The binder covers a surface of a GIY-YIG nuclease family protein where a cluster of arginines lies alongside a tryptophan, an exposed leucine and a small acidic patch. The starting design, an 87-residue minibinder, meets this surface mainly through its third helix.

Target sequence: MPPRTPGTYALLIRLERELTLTVGRLGTFVLAPGWYVYLGSALGGLAARLARHESREKRLRWHIDYLLAQAELVEAWWAAGSERQECRWAQAVLRLPGATVPIRRFGASDCRCPAHLVAFTDRPHRQDLAALLWAGSAGRLVGQVANLSLDRTG

Starting binder sequence: QKTYDPENPEDIKEFIKELKKLAKKFGGEFEKLWEEVEKLIKIMGMDEENISEGALMDIVDVLEENIKKLGPEEAKELEKILKSLPQ

Predicted starting complex, target first:
């Protein structure tokens, strides 16, 4: 289980069907079916934030909420600590083969990253993601919860 | 109803100001909730007038986790201000 402490996290998301998504002032975008990695930080606490991402009984507010409402949350990784690492993690994930940016600046309003949502046609290898997150955590605890599927029965 | 754009720093500032007004109005559990928000802001190295969009997301997490501790009128007013954020 994720700790209640502050931390940085990554979500592996599977989108089965094309999705039209409106993202505030960024515009309206068409997301292709595929795999998505979202990077974020939870300075208010990892446990609550990740539980909210898994929950089906929440007010949809942030742009990631609308993606998750139509997609499957497959896995989550986290590193505890008050240092925000999502920008560094996003840049590392962008270097993986096949990485693309479907929505420039998604989730990146506080930094200079191209985006905190990275898309792939094929599932990125779990070992490649784990290695990047481990290196990014500087030896801090890295936790993982596999098979965090959203309840599709509703 | 007023809508606050989380990408607009002045709108974030107004959102926080309205939250603080509600905490003063109701006192009690709402004031305790505001104290939690205030503590979080300090931990992030910010102040009430310089809240980033990322920090706003963290603040809203705290609000949503604790809304159930409020009485029905307080919760209704907090829901109104939370609905003022787009989407």
């Amino acid at each position: 289980m994720p700790p209640r402490t502050p931390g940085t996290y990554a979500l592996l998301i599977r989108l089965e069907r094309e999705l039209t998504l409106t993202v505030g002032r960024l515009g309206t975008f068409v997301l292709a079916p595929g795999w998505y990695v979202y990077l974020g930080s939870a300075l208010g606490g990892l446990a609550a934030r990740l539980a909210r991402h898994e929950s089906r009984e929440k007010r949809l507010r942030w742009h990631i909420d609308y993606l998750l409402a139509q997609a499957e949350l497959v896995e989550a990784w986290w590193a505890a600590g008050s240092e925000r690492q999502e920008c560094r993690w996003a840049q590392a994930v962008l270097r993986l083969p096949g990485a693309t940016v479907p929505i420039r600046r998604f989730g990146a309003s506080d930094c200079r990253c191209p985006a905190h949502l990275v898309a792939f046609t094929d599932r990125p290898h779990r070992q490649d993601l784990a290695a990047l997150l481990w290196a990014g955590s500087a030896g801090r605890l890295v936790g993982q919860v596999a098979n965090l599927s959203l309840d599709r029965t509703g | 109803q007023k809508t606050y754009d989380p990408e607009n720093p002045e709108d974030i500032k107004e959102f926080i100001k309205e939250l603080k007004k509600l905490a003063k109005k109701f006192g009690g559990e709402f004031e305790k909730l505001w104290e939690e928000v205030e503590k979080l802001i300090k931990i992030m190295g910010m102040d009430e007038e310089n809240i980033s969009e990322g920090a706003l997301m963290d603040i809203v997490d705290v609000l949503e986790e604790n809304i159930k501790k409020l009485g029905p009128e307080e919760a209704k007013e907090l829901e109104k201000i939370l609905k003022s954020l787009p989407q």

All structures and binding effects here are computed, not measured, and may be mistaken. Each trial mutates the reference, meaning the best binder so far, and mutations are carried forward only when they produce a new reference.

## Trial 1: A55F/E64L

In helix 3, A55 grazes target R84 and D110, while E64 forms salt bridges with target R52 and R61. Introducing A55F/E64L is predicted to lower binding sharply. L64 only brushes R61, F55 brushes target L43, and the binder shifts. Lost charge pairing, added bulk or both could be responsible.

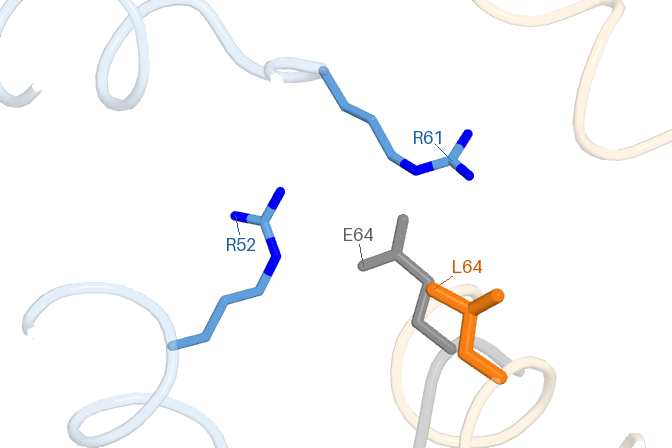
E64L near target R52 and R61, with the old side chain gray, the new one orange and target residues blue. These views use one predicted model apiece and draw its polar contacts as dashes; the description keeps to bonds found in a majority of the models.

## Trial 2: V60Q/E65F

On the same helix, V60 rests against target R61 and W62, and E65 against target A48. In the prediction, V60Q/E65F makes the design bind worse. Q60 adds hydrogen bonds to its existing partners, and F65 moves onto target R4. The new bonds may not repay the cost of burying a polar group, though neither mutation is tested alone.

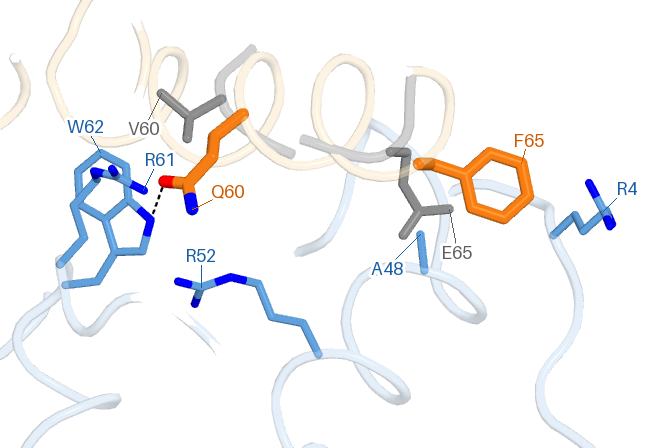
V60Q/E65F with target R4, A48, R61 and W62.

## Trial 3: E7R/M57L

Binder loop residue E7 pairs with target R25, and M57 in helix 3 lies against target R49 and W62. For E7R/M57L, predicted binding strength shrinks greatly. The variant cannot be placed reliably on the target, so contacts offer no explanation.

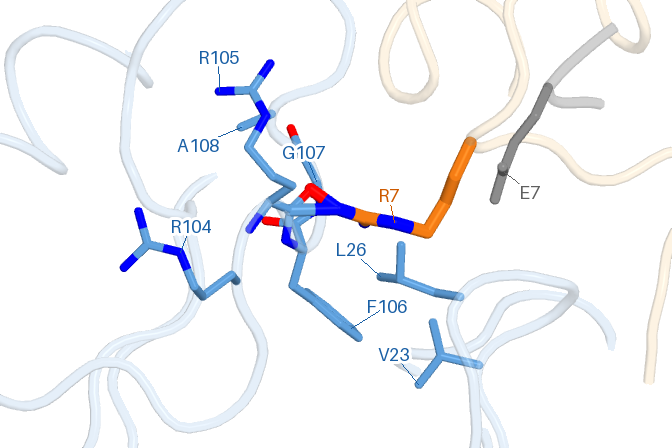
E7R with target V23, L26, R104 and R105.

## Trial 4: G54R

G54, early in helix 3, makes a backbone hydrogen bond to target D110. With G54R, predicted affinity goes up, and the variant becomes the reference. R54 forms salt bridges with target E86 and D110. Reaching this acidic patch apparently outweighs the nearby positive charge of target R84.

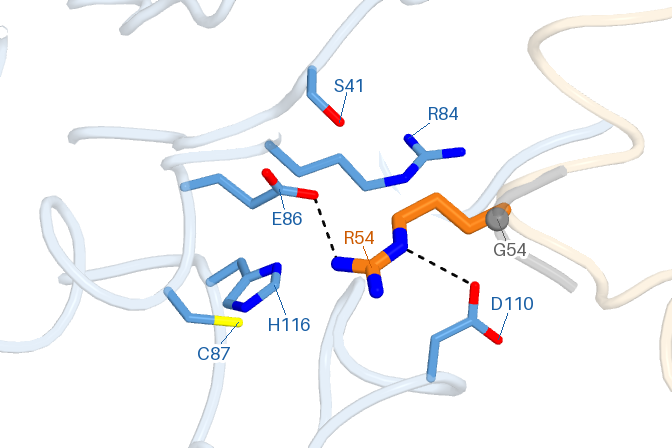
G54R with target R84, E86 and D110.

## Trial 5: E64K

In the new reference, binder E64 pairs with target R61. The computed effect of E64K is a large decrease in binding. K64 places a positive charge beside that arginine, probably turning attraction into repulsion.

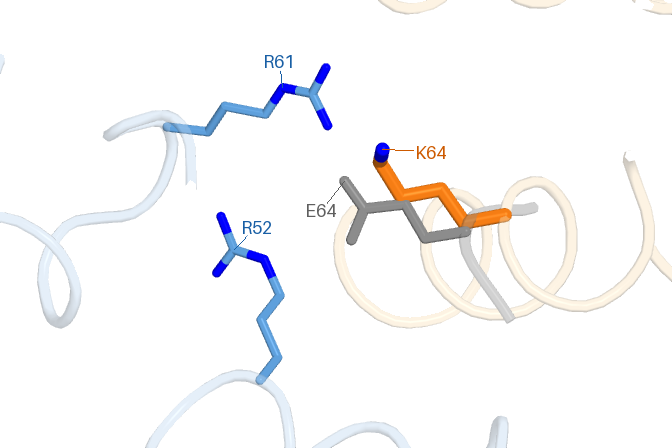
E64K beside target R52 and R61.

## Trial 6: D61S

D61 in helix 3 forms a salt bridge with target R49. One would expect the D61S variant to bind more weakly than the reference. S61 only skims target A48 and R49, suggesting that a small neutral hydroxyl cannot replace the carboxylate.

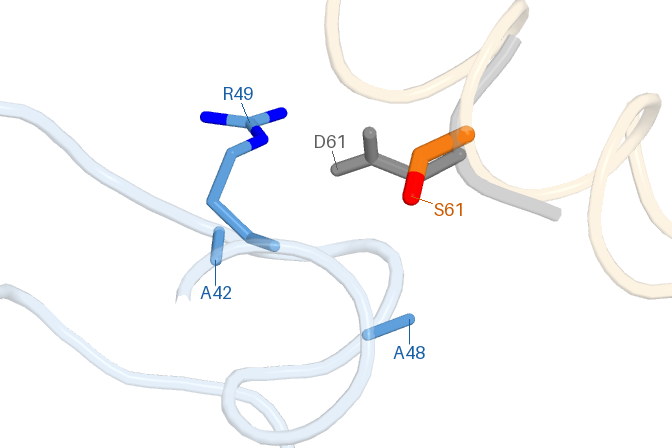
D61S with target A42, A48 and R49.

## Trial 7: L40S

L40 in helix 2 leans on target L43. Introducing L40S is predicted to lower binding. S40 makes no lasting contact with the target. Although binder M44 now meets L43, it seems not to make up for the lost nonpolar packing.

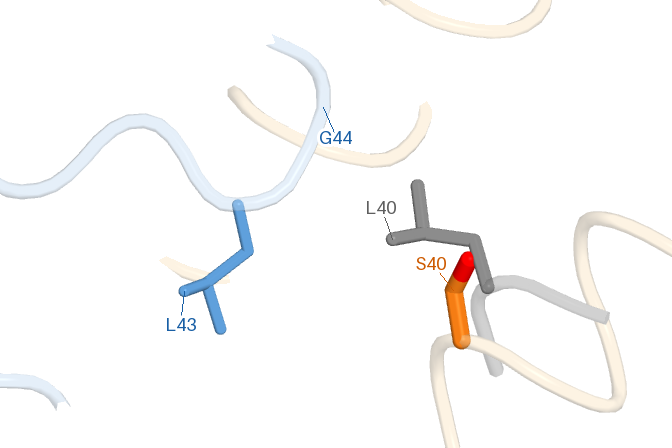
L40S near target L43 and G44.

## Trial 8: A55V/E64D

Binder A55 lies at the edge of target R84 and D110, and binder E64 pairs with target R61. As modelled, A55V/E64D makes binding worse. D64 keeps the salt bridge, while V55 has no stable target partner. The shorter acid may pair less well, or the branched valine may suit the helix poorly.

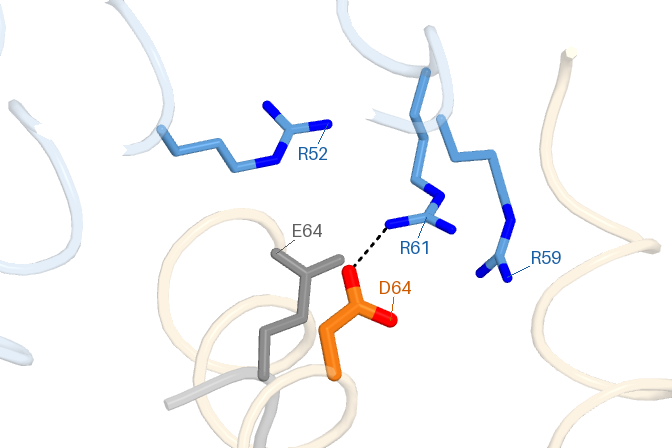
E64D with target R52, R59 and R61.

## Trial 9: R54E

Binder R54 bridges to target E86 and D110. For R54E, predicted binding strength persists at about the same level, so the reference keeps arginine. E54 sits near the like charge of D110 but touches target G107 and hydrogen bonds to target S109. These substitute contacts may explain why reversing the charge is tolerated.

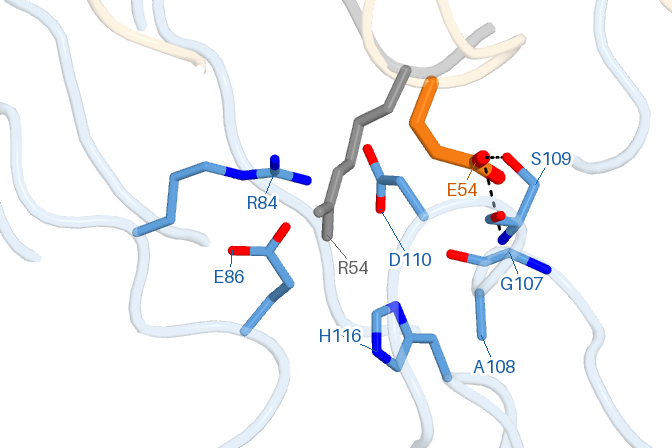
R54E with target E86, G107, S109 and D110.

## Trial 10: K83Y

K83 in helix 4 lies along target R59. With K83Y, predicted affinity stays roughly flat, and the mutation is set aside. Y83 keeps that packing and adds a backbone hydrogen bond to R59, apparently to little net effect.

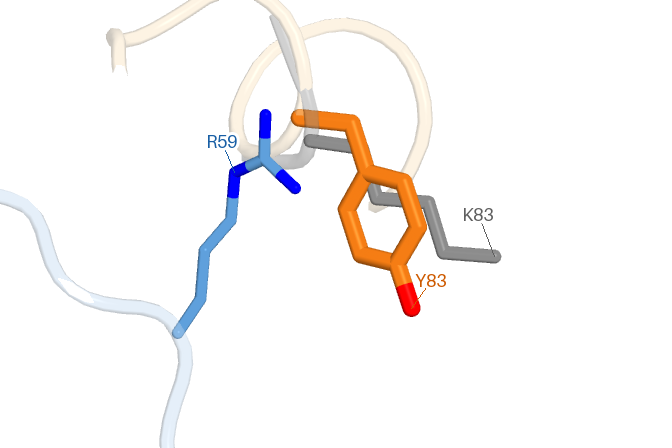
K83Y beside target R59.

## Trial 11: M57Q/K83D

Binder M57 contacts target R49 and W62, and binder K83 contacts target R59. The computed effect of M57Q/K83D is an increase in binding, and both mutations join G54R in the reference. Q57 hydrogen bonds to R49 while staying against W62, and D83 forms a salt bridge with R59. Each plausibly suits its arginine better, but their contributions cannot be separated.

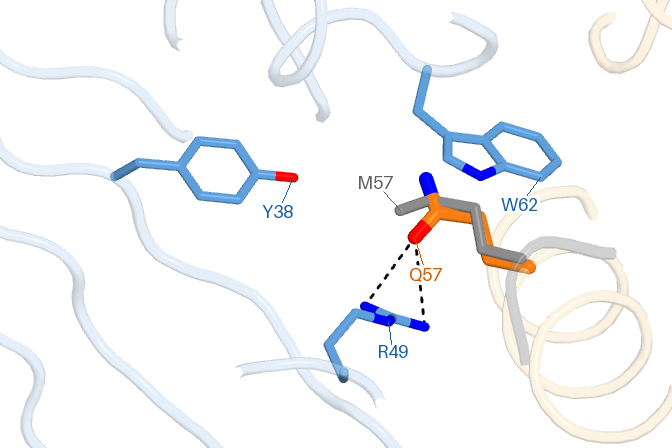
M57Q with target Y38, R49 and W62.

## Trial 12: E79D/L82F

In helix 4 of this reference, E79 has no consistent target partner, and L82 makes a backbone hydrogen bond to target R61. One would expect E79D/L82F to bind about as tightly as the reference, which stands. D79 pairs with target R59, and F82 keeps the backbone bond while lying against R59 and R61. The added contacts leave the neutral result unexplained.

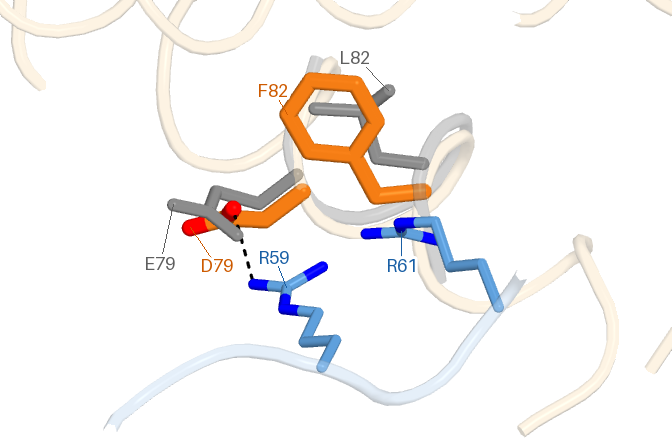
E79D/L82F with target R59 and R61.

## Trial 13: R54Y

Binder R54 lies against target R84 and pairs with target E86 and D110. Introducing R54Y is predicted to lower binding. Y54 touches R84 and D110 and hydrogen bonds to the backbone of target S41, but the salt bridges disappear, as does one between binder D58 and R84. A rigid, neutral ring seems to suit this charged patch less well than arginine or glutamate does.

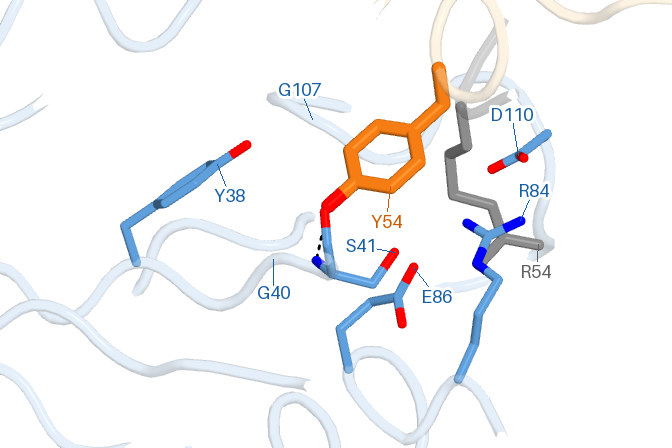
R54Y with target S41, R84, E86 and D110.

## Trial 14: D58E

D58 in helix 3 hydrogen bonds to the backbone of target L43 and bridges target R49 and R84. In the prediction, D58E makes binding far worse. E58 retains the L43 and R49 interactions and touches target A42, but no longer pairs with R84. Binder P6 also leaves target W62. The charge is unchanged, so the extra methylene probably disturbs a close geometric fit.

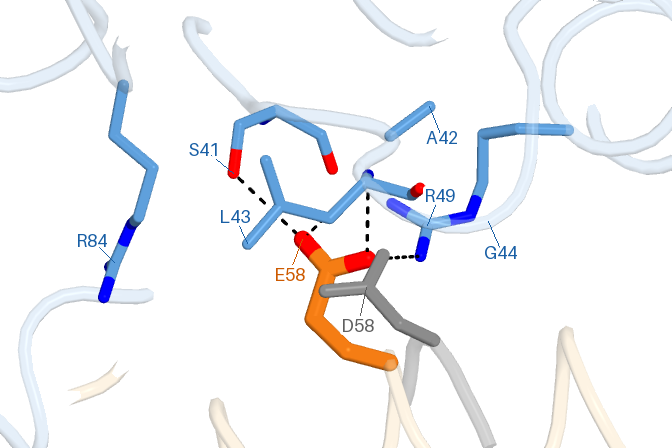
D58E with target A42, L43, R49 and R84.

## Trial 15: Q87R

The binder's C-terminal Q87 makes a backbone hydrogen bond to target Y66. For Q87R, computed binding strength holds about steady, and glutamine is retained. R87 makes the same bond, which likely depends little on the side chain.

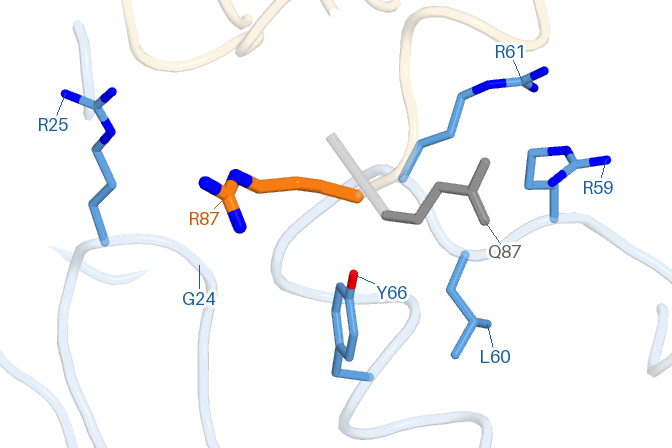
Q87R with target R59, R61 and Y66.

## Trial 16: I43F/A55G

I43 in helix 2 has no persistent target contact, and binder A55 grazes target R84. With I43F/A55G, predicted affinity rises, and the pair enters the reference. F43 settles against target P6, L43 and S82, while G55 still only grazes R84. The new aromatic packing is a plausible cause, although removing the methyl group at position 55 may also matter.

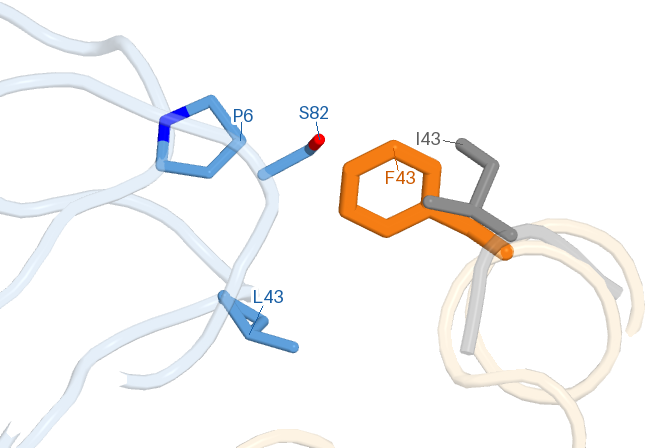
I43F with target P6, L43 and S82.

## Trial 17: D5N/P6V

In the binder's N-terminal loop, D5 lightly touches target R25 and P6 rests on target W62. D5N/P6V produces essentially no computed change in binding and is not kept. N5 lies more fully against R25, and V6 preserves the W62 contact, suggesting that this loop has some latitude.

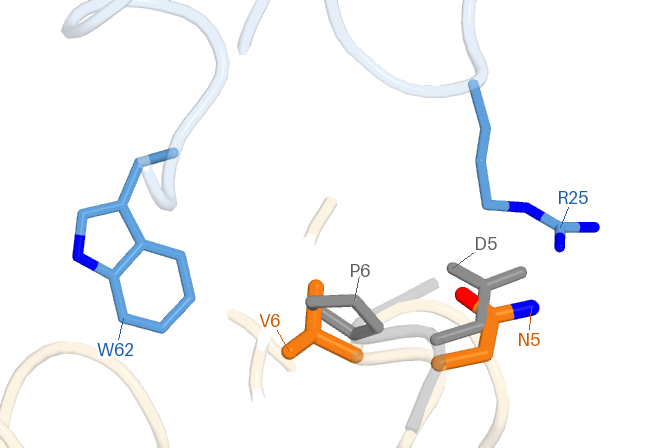
D5N/P6V with target R25 and W62.

## Trial 18: R54Y/Q87D

Binder R54 pairs with target E86 and D110, while binder Q87 lies against target Y66 and makes a backbone bond to it. One would expect R54Y/Q87D to bind more weakly than the reference. Y54 trades the salt bridges for hydrogen bonds to the backbone of target G107 and A108, and D87 keeps only the backbone bond. Trial 13 suggests that the tyrosine alone could account for the decline.

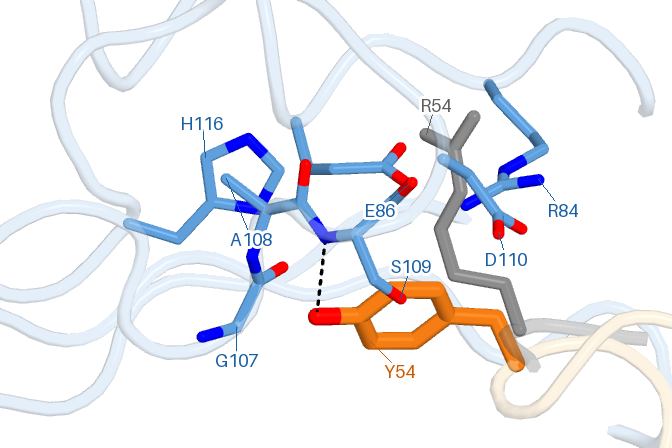
R54Y with target E86, G107, A108 and D110.

## What the target asks of a binder

The best design is the reference from trial 16. It carries I43F/G54R/A55G/M57Q/K83D and is predicted to bind far better than the starting design, with a confidently modelled interface.

Final binder sequence: QKTYDPENPEDIKEFIKELKKLAKKFGGEFEKLWEEVEKLIKFMGMDEENISERGLQDIVDVLEENIKKLGPEEAKELEKILDSLPQ

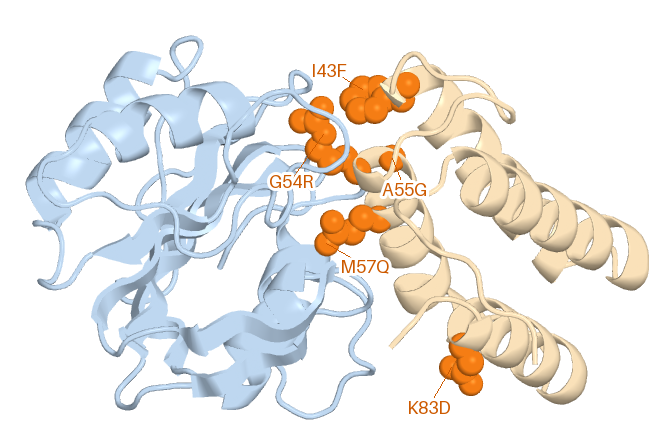
The final complex, with the target pale blue, the binder pale orange and side chains that differ from the start as orange spheres.

The predictions favor an acidic face on helix 3 to meet the target's arginines: binder D58 for R49 and R84, binder D61 for R49, and binder E64 for R52 and R61. Length matters as well as charge, since position 58 strongly prefers aspartate to glutamate. Position 54 does best with a long, charged side chain, either arginine reaching target E86 and D110 or glutamate reaching target S109.

Around this core, they favor leucine at binder position 40, near target L43 and G44, and phenylalanine at 43, which is tested only together with glycine at 55. Binder Q57 and D83, facing target R49 and R59 respectively, are likewise supported only as a pair. Binder positions 5, 6, 79, 82 and 87 tolerate some change.

The predictions argue against lysine at binder position 64, serine at 40 or 61, and glycine or tyrosine at 54. Less certainly, because the evidence comes from paired mutations, they also disfavor enlarging position 55 or making position 60 polar where it meets target W62.